Q: The target is a cyclic nucleotide-binding domain-containing protein from Betaproteobacteria, and the binder is a nanobody. Numbering is sequential along each chain.
Target sequence: MWILSLLKPDPPLASHFMPGKIHHVPAGCALFEEGDAGDTMYILTHGSAEISSPARAVEPLGPGAIVGELSLVAPGPRPATVKARQDCEFVAVDARSFQDIVRDNPAFALEVMRSLARRLPATPQG
Starting nanobody, the first incumbent: QVQLVESGGGLVQVGGSLRLSCVVSGSSFPFGLMGWYRQAPGKRREMVADITYGGIADYAGSVKGRFTISRDNAKKTSYLQMNNVKPEDTGVYYCRLVFADDYWGQGTQVTVSS

Modelled complex:
């Protein structure tokens, strides 16, 4: 008996293009805090927010900002807190969604890498 | 390169309807705020409507109840449904996307005639 369902191709990757769940964060609330477990990054799509850590000054964030990208690449404790200044809308992007977005939008990978590079720890001075 | 292309403009009679479309092209992701602005000759460009990626819409008082903004995120497109148009709606309509940067289309003319 041959099971034909095991031979069906996966759905076209375009059917998985949709980004993850929309997250609404009220003004004054945190999207996530330093130390929280995480494996998902977020894109700020509306509103204003800020990112901070004990080692770094507060950085303002506007629409298009990428946060949590380190935890996407290397799941673990969040190294920073992201807090809404206004009512915010974020899109959650997990590893699967990231791959789907990059497939159709290769420049997105560069944007994530730039965000990672901007937030790397300061290089020790000799 | 990100480009915004408007279509659907033209001549429409007072009280009539017209639907504008704006398609985002290039390798970008239009996850940001999409909007429609208009400019009449000799006047400043003014906001007409905008809509967040999640679907929350806002309108200028002069068009509320007559115009409806919507978006199709899979098609990277926003729409402006203009109903019960008035002479003061005449102008060039520009699509806007706010995401990492501020992007504008080239505009499409809407002319309301009696």
């Amino acid at each position: 008996m041959w099971i034909l369902s095991l031979l069906k191709p996966d759905p076209p990757l375009a059917s998985h293009f949709m980004p993850g769940k929309i997250h609404h964060v009220p003004a004054g609330c945190a999207l996530f805090e330093e130390g929280d477990a995480g494996d998902t990054m977020y894109i700020l799509t509306h509103g204003s927010a800020e990112i901070s850590s004990p080692a770094r000054a507060v950085e303002p964030l506007g629409p298009g900002a990428i946060v949590g990208e380190l935890s996407l690449v290397a799941p673990g404790p969040r190294p920073a807190t992201v807090k809404a200044r206004q009512d915010c809308e974020f899109v959650a992007v997990d590893a699967r969604s990231f791959q789907d977005i990059v497939r159709d939008n290769p420049a997105f990978a560069l944007e994530v890498m730039r965000s990672l590079a901007r937030r790397l720890p300061a290089t020790p001075q000799g | 390169q990100v480009q915004l292309v408007e279509s659907g403009g033209g001549l429409v009679q007072v009280g009539g309807s017209l639907r504008l479309s704006c398609v985002v092209s290039g390798s970008s992701f239009p996850f940001g705020l999409m909007g429609w602005y208009r400019q009449a000759p000799g006047k400043r460009r003014e906001m007409v409507a905008d809509i967040t990626y999640g679907g929350i819409a806002d309108y200028a008082g002069s068009v509320k109840g007559r115009f409806t903004i919507s978006r199709d995120n899979a098609k990277k497109t926003s729409y402006l449904q203009m109903n019960n148009v008035k002479p003061e709606d005449t102008g060039v309509y520009y699509c806007r996307l706010v995401f990492a940067d501020d992007y504008w289309g080239q505009g499409t003319q809407v002319t309301v005639s009696s």
What does the site look like?

A: It is a mostly nonpolar surface with acidic spots. In the model, the nanobody's Phe31 sits against the target's Pro19 and Ile43, Phe29 against Ile101, Asn105 and Phe108, and Phe99 against Ile43 and Gly64. Tyr53 lies over Pro19, Ile22, Thr45 and Val91. The target's Glu89 takes hydrogen bonds from the Thr52 side chain and from the backbones of Tyr53 and Gly54. Structures and outcomes alike are computed predictions; none of this binding has been measured.

Q: What's the effect of S27Y/L33V/G54P on binding to the target?

A: Negative, and strongly so by prediction; the incumbent stays. Ser27 and Leu33 make only light contacts, but Gly54 holds Glu89 through its backbone. The variant gives no reliable pose, so its new contacts are unknown. Proline stiffens the backbone, which may disturb that bond, though the three mutations can't be separated.

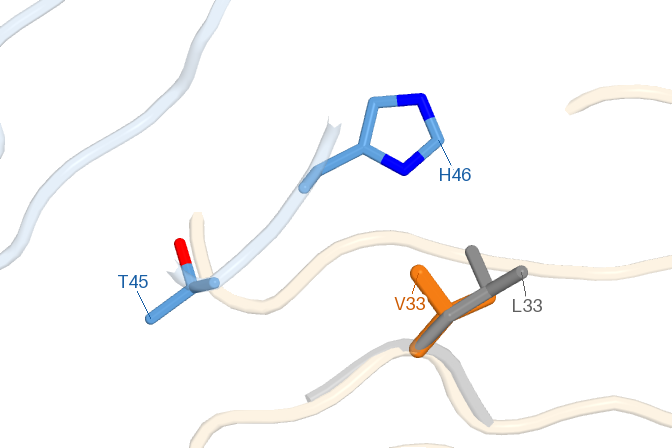
L33V, with the new side chain in orange, the old in gray and target residues Thr45 and His46 in blue, laid onto the earlier design's pose. The close-ups each come from a single predicted structure, whose polar contacts are dashed; only those that persist from model to model count as bonds in the text.

Q: Classify the F31T/T52Q/Y53R variant as affinity-enhancing, affinity-reducing, or neutral toward the target.

A: Affinity-reducing, with a large predicted drop, so nothing is carried forward. Phe31 and Tyr53 supply nonpolar contact, and Thr52 bonds to Glu89 while touching His46. Threonine and arginine are probably poor replacements for aromatic rings beside Pro19, Ile22 and Ile43. No trustworthy pose shows what replaces the lost contacts.

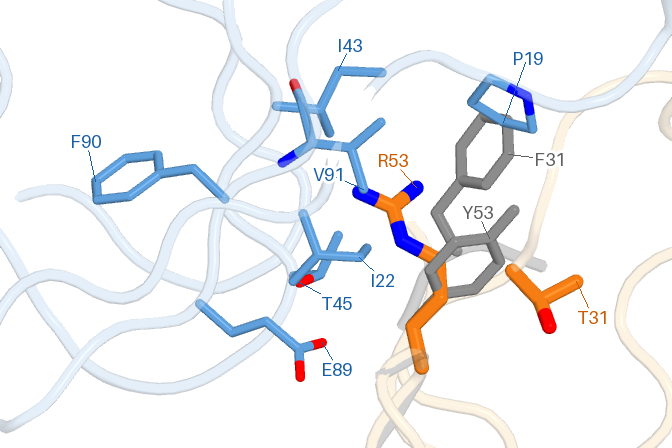
Y53R and F31T near target residues Pro19, Ile22, Ile43, Thr45, Glu89, Phe90 and Val91, laid onto the earlier design's pose.

Q: Would F31N/G54N tighten or loosen the grip on the target?

A: Loosen it, by a wide predicted margin; the incumbent holds. Phe31 gives up its ring for a polar amide next to Pro19 and Ile43, a likely mismatch. Gly54, whose backbone bonds to Glu89, also gains a side chain. The model is too unsure of the new pose to divide the blame.

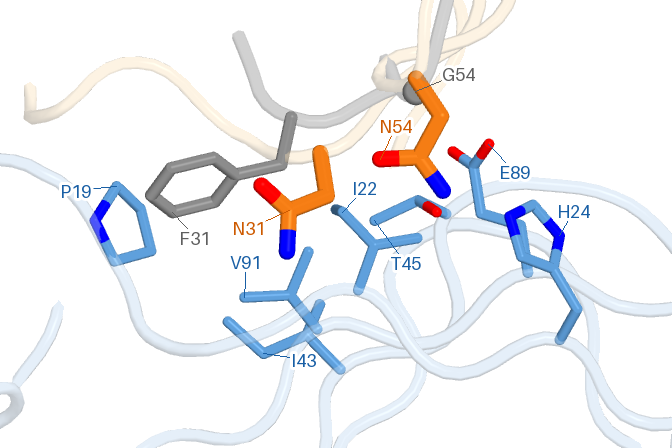
F31N and G54N near target residues Pro19, Ile22, His24, Ile43, Thr45, Glu89 and Val91, laid onto the earlier design's pose.

Q: Should I prioritize S27T/F29I when choosing which binders to make?

A: No, deprioritize it; predicted binding falls, and the incumbent is unchanged. Ser27 only brushes Asn105 and Ala107, while Phe29 lies against Ile101, Asn105 and Phe108. Isoleucine is still nonpolar, so the old contacts don't clearly explain the loss, and the new pose is unresolved.

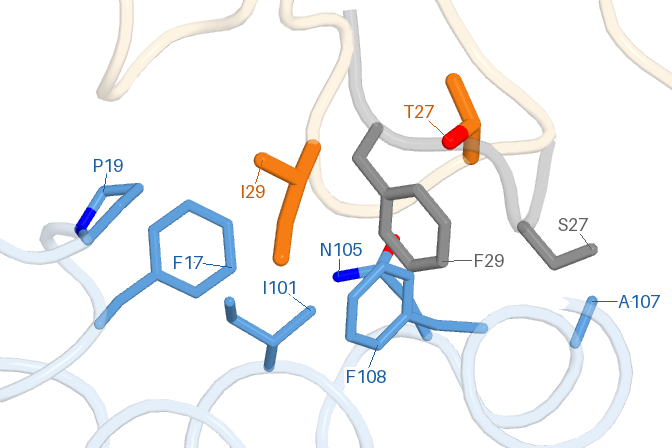
F29I and S27T near target residues Phe17, Pro19, Ile101, Asn105, Ala107 and Phe108, laid onto the earlier design's pose.

Q: And Y53R/V98L: what's its effect on binding?

A: Negative again, with a large predicted loss; the incumbent stands. Val98 has only a light contact with Pro63, whereas Tyr53 covers Pro19, Ile22, Thr45 and Val91. Arginine's positive charge might seem welcome near Glu89, but it probably suits the nonpolar neighbors badly. The pose is uncertain, and V98L may contribute.

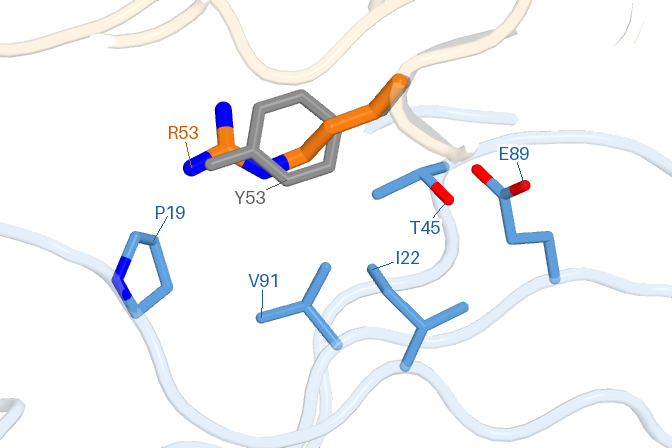
Y53R near target residues Pro19, Ile22, Thr45, Glu89 and Val91, laid onto the earlier design's pose.

Q: Classify T52Y/G54Y/I56V as affinity-enhancing, affinity-reducing, or neutral.

A: Affinity-reducing, and heavily so in the prediction; the incumbent remains. Thr52 and Gly54 are small residues that both bond to Glu89, Gly54 through its backbone. Two large tyrosines there may crowd the site. Ile56 only grazes His24, so I56V looks like the milder change, but no dependable pose confirms that.

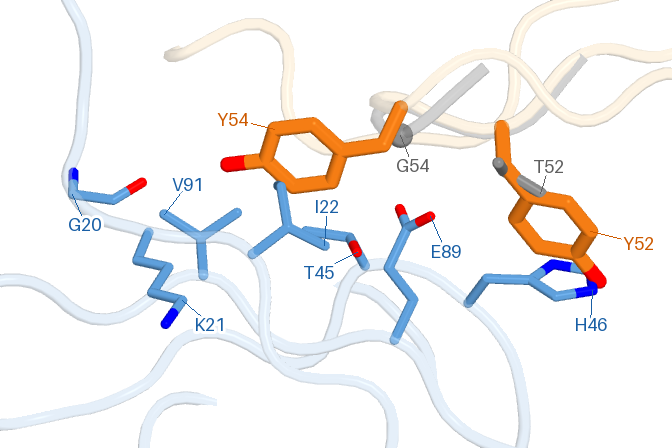
G54Y and T52Y near target residues Gly20, Lys21, Ile22, Thr45, His46, Glu89 and Val91, laid onto the earlier design's pose.

Q: Would F29L/T52S/Y53D tighten or loosen the grip?

A: Loosen it, according to the prediction, so the incumbent is kept. Phe29 and Thr52 change to smaller side chains, while Tyr53 becomes a negatively charged aspartate close to the target's Glu89. Repulsion between like charges is a plausible cause. With three mutations and an unsettled pose, it remains an inference.

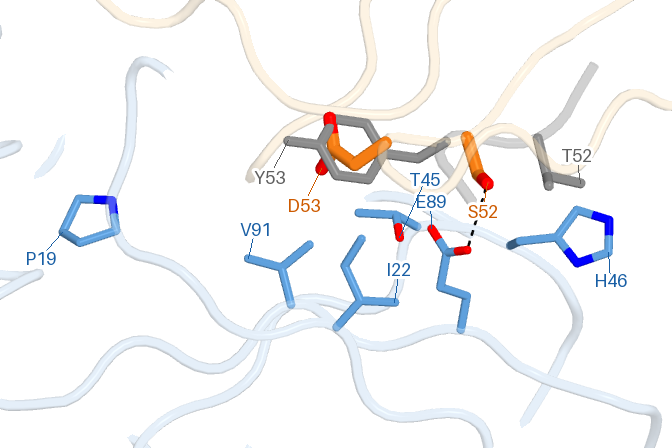
Y53D and T52S near target residues Pro19, Ile22, Thr45, His46, Glu89 and Val91.

Q: Should I prioritize S28E/Y53W/I56F?

A: No, deprioritize it; binding is predicted to fall, and the incumbent stays. Ser28 touches Asn105 lightly and Ile56 touches His24 lightly, so Tyr53 is the main contact altered. Tryptophan keeps the aromatic character but is bulkier, which may not fit. The model offers no firm pose, and the other two mutations could matter as well.

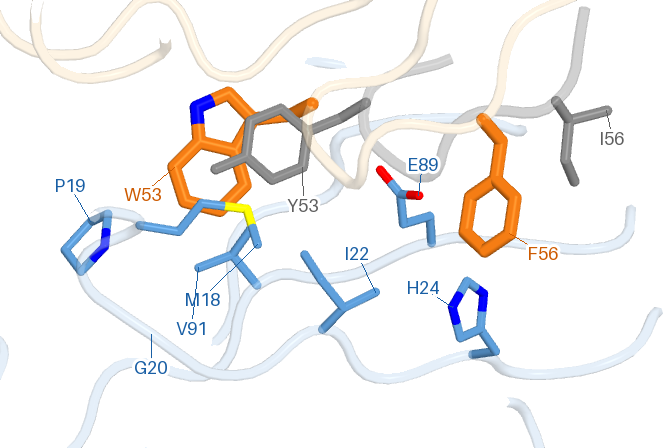
Y53W and I56F near target residues Met18, Pro19, Gly20, Ile22, His24, Glu89 and Val91.

Q: What does I56Y/F99Y do to binding?

A: Positive: predicted binding improves, and this variant becomes the incumbent. The direct changes look modest, since Tyr56 finds no steady contact and Tyr99 keeps Gly64 but loses Ile43. Elsewhere, Ser28 gains a hydrogen bond to Glu111, Phe29 trades Ile101 for Pro19, and Phe31 trades Pro19 for Ile101. The gain may come from this rearrangement, but neither mutation can claim it alone.

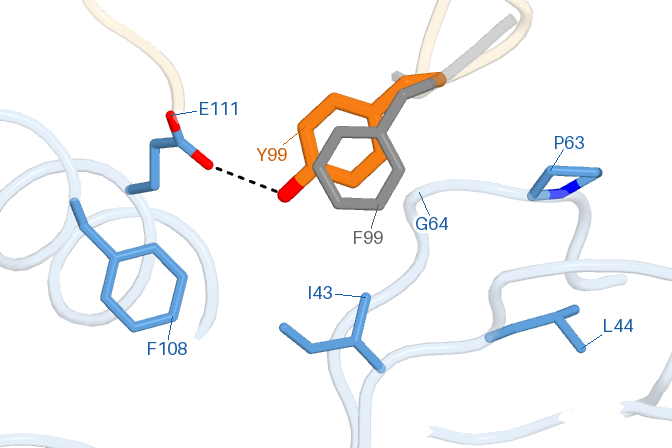
F99Y near target residues Ile43, Leu44, Pro63, Gly64, Phe108 and Glu111.

Q: On that new incumbent, classify F31Y/G54A/Y99F as affinity-enhancing, affinity-reducing, or neutral.

A: Affinity-reducing, with a large predicted loss; both tyrosines at 56 and 99 stay. Phe31 now sits among Ile43, Val91, Ile101 and Phe108, where tyrosine's added hydroxyl may be unwelcome. G54A alters the residue whose backbone bonds to Glu89, and Y99F restores the starting residue. The pose is unclear, so the cause is too.

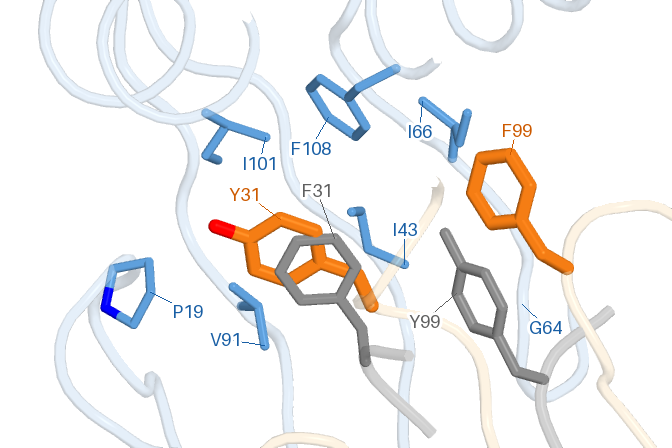
F31Y and Y99F near target residues Pro19, Ile43, Gly64, Ile66, Val91, Ile101 and Phe108.

Q: Would G32N/L33H/T52Y tighten or loosen the grip?

A: Loosen it, and greatly, in the prediction; the incumbent is untouched. Gly32 barely meets Thr45, Leu33 rests on His46, and Thr52 touches His46 and bonds to Glu89. Tyrosine is much larger than threonine and may not fit at 52. The new contacts can't be read with confidence, so the other mutations remain suspects.

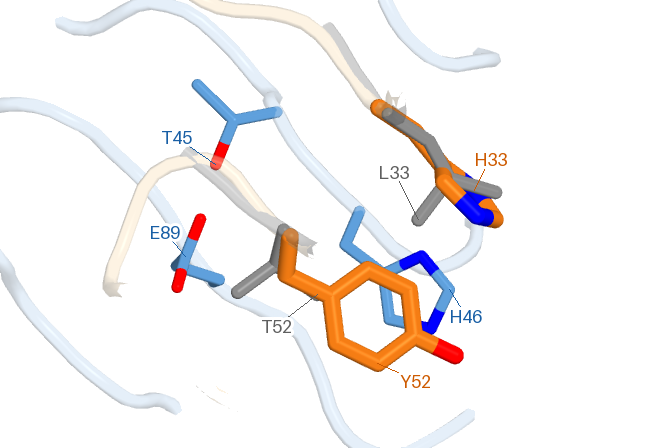
T52Y and L33H near target residues Thr45, His46 and Glu89, laid onto the earlier design's pose.

Q: Should I prioritize Y53P/A100G?

A: No particular reason; predicted binding is about unchanged, and the incumbent is retained. Pro53 keeps Thr45 and Val91 but loses Ile22, the side-chain bond to Pro19's backbone and its own backbone bond to Glu89. Gly100 swaps a backbone bond with Pro63 for one to Asn105. The whole pose differs, so losses and gains may offset each other.

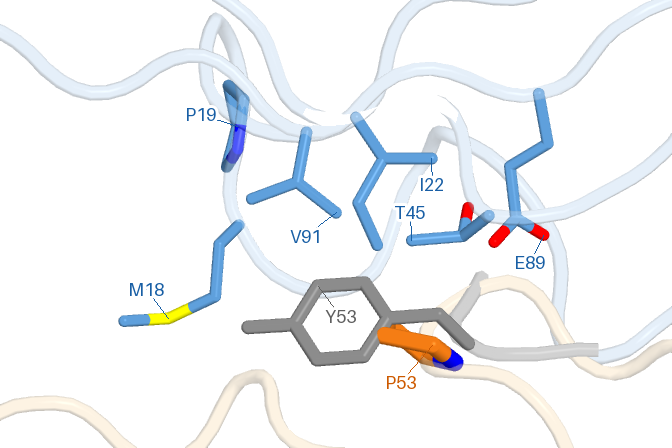
Y53P near target residues Met18, Pro19, Ile22, Thr45, Glu89 and Val91.

Q: What's the effect of Y53D/Y56L/Y99D?

A: Negative, with a steep predicted decline; the incumbent survives. Tyr53 has broad contacts, Tyr56 has no steady one, and Tyr99 rests on Gly64. The variant adds two negative charges, one of them near Glu89, so repulsion may contribute. The pose is too doubtful to show which mutation costs most.

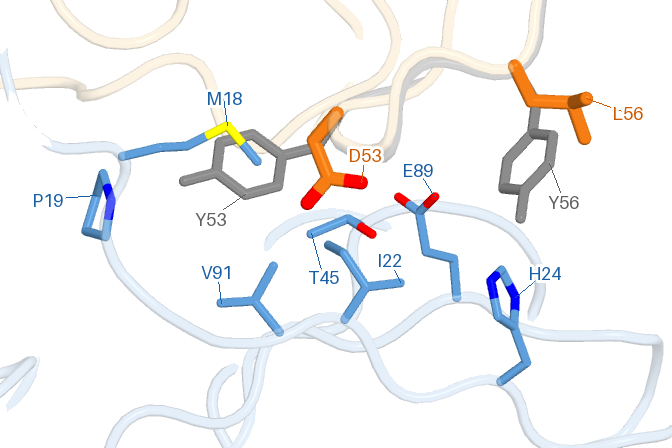
Y53D and Y56L near target residues Met18, Pro19, Ile22, His24, Thr45, Glu89 and Val91, laid onto the earlier design's pose.

Q: Classify Y56R/A100E in the same way.

A: Affinity-reducing, again by a large predicted amount, and the incumbent is kept. Tyr56 has no steady contact to lose, but Ala100 shares a backbone hydrogen bond with Pro63. Glutamate is larger and charged, and may be hard to place there. Without a convincing pose, Y56R can't be cleared.

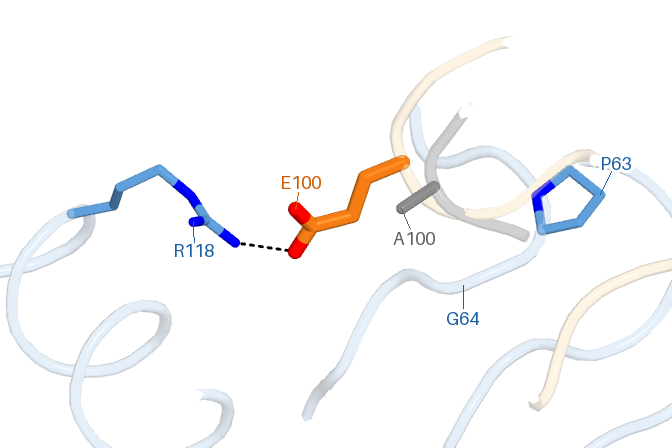
A100E near target residues Pro63, Gly64 and Arg118.

Q: Would Y53D/Y56I/Y99F tighten or loosen the grip?

A: Loosen it, with another large predicted loss; no mutation is adopted. Tyr53 again gives up its contacts for aspartate, close to Glu89, and charge repulsion is again a reasonable suspicion. Tyr56 becomes nonpolar isoleucine, and position 99 returns to phenylalanine. The pose is unreliable, so their shares stay unknown.

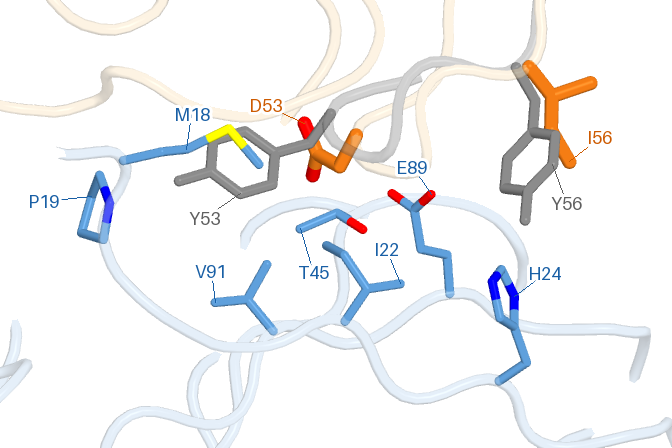
Y53D and Y56I near target residues Met18, Pro19, Ile22, His24, Thr45, Glu89 and Val91, laid onto the earlier design's pose.

Q: Should I prioritize Y53P/Y99F/D101S?

A: Yes, prioritize it; predicted binding rises, and all three mutations enter the incumbent. Pro53 retains only Thr45, but Phe99 goes from Gly64 to Ile43, Ile101 and Phe108, nonpolar company that probably suits its ring. Position 101 has no steady contact before or after. The pose shifts: Ser27 gains Asp100 and Asp104, while Ser28 loses Glu111. Y99F also appears in losing variants, so it isn't sufficient by itself.

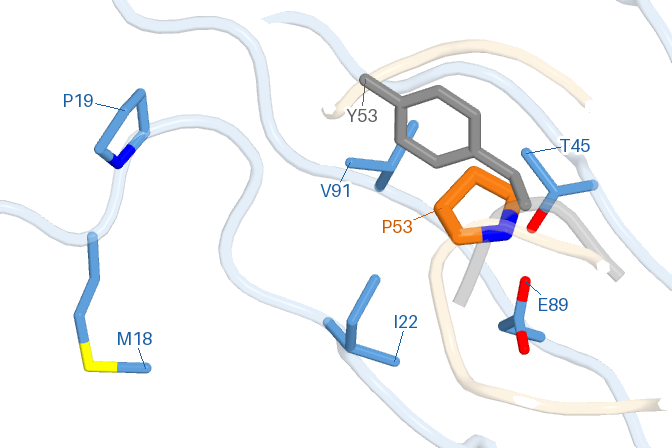
Y53P near target residues Met18, Pro19, Ile22, Thr45, Glu89 and Val91.

Q: What's the effect of F29L/T52S on this incumbent?

A: Positive; binding is predicted to improve, and both mutations are carried forward. Phe29 had no steady contact, while Leu29 meets Phe108, a plausible nonpolar match. Ser52 keeps the bond to Glu89. As the pose shifts, Ser27 exchanges Asp100 and Asp104 for a bond to Asn105, and Ser28 bonds to Asp100's backbone. The pair's effects aren't separated.

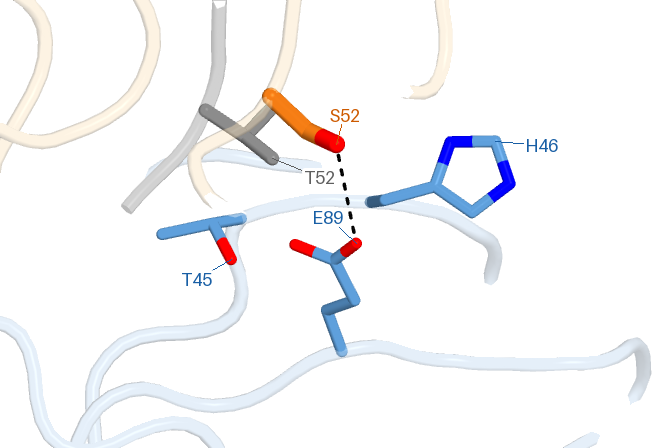
T52S near target residues Thr45, His46 and Glu89.

Q: Which design is best overall, and how does it compare with the start?

A: It is the incumbent carrying F29L, T52S, Y53P, I56Y and D101S, with Phe99 back as in the start. Its predicted binding is far better than the starting design's, and its modelled interface is confident.
Final nanobody: QVQLVESGGGLVQVGGSLRLSCVVSGSSLPFGLMGWYRQAPGKRREMVADISPGGYADYAGSVKGRFTISRDNAKKTSYLQMNNVKPEDTGVYYCRLVFASDYWGQGTQVTVSS

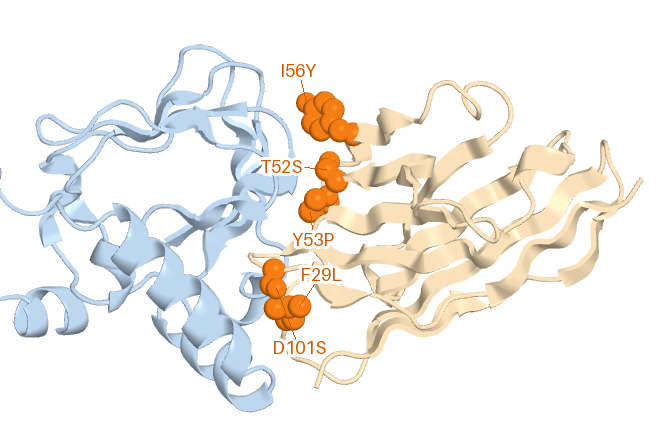
The whole final complex, with the target in pale blue, the nanobody in pale orange and the side chains that differ from the start as orange spheres.

Q: So what does this target want from a binder?

A: The predictions favor a nonpolar core with small polar residues around it. Phe99 is central, against the target's Ile43, Val91, Val93 and Phe108, with Ala100 beside it on Ile66 and Phe108. Aspartate at 99 and glutamate at 100 appear only in losing variants. Leu29 also reaches Phe108.

Near Glu89, small residues look best: Ser52 bonds through its side chain and Gly54 through its backbone. Glutamine or tyrosine at 52, and every replacement tried at 54, came in losing combinations. At 53, proline is accepted, while arginine, aspartate and tryptophan occur only in losers. Tyr56 ends up against His46 and Glu89, and no other replacement tried there won.

Ser27 and Ser28 suit the polar, acidic edge formed by Asp100, Asp104 and Asn105, so added negative charge there is a risk. Phe31 is worth keeping for caution, since its replacements all lost, though it has no listed contact in the final model. Most of these mutations were tested together, so these are leanings, not isolated effects.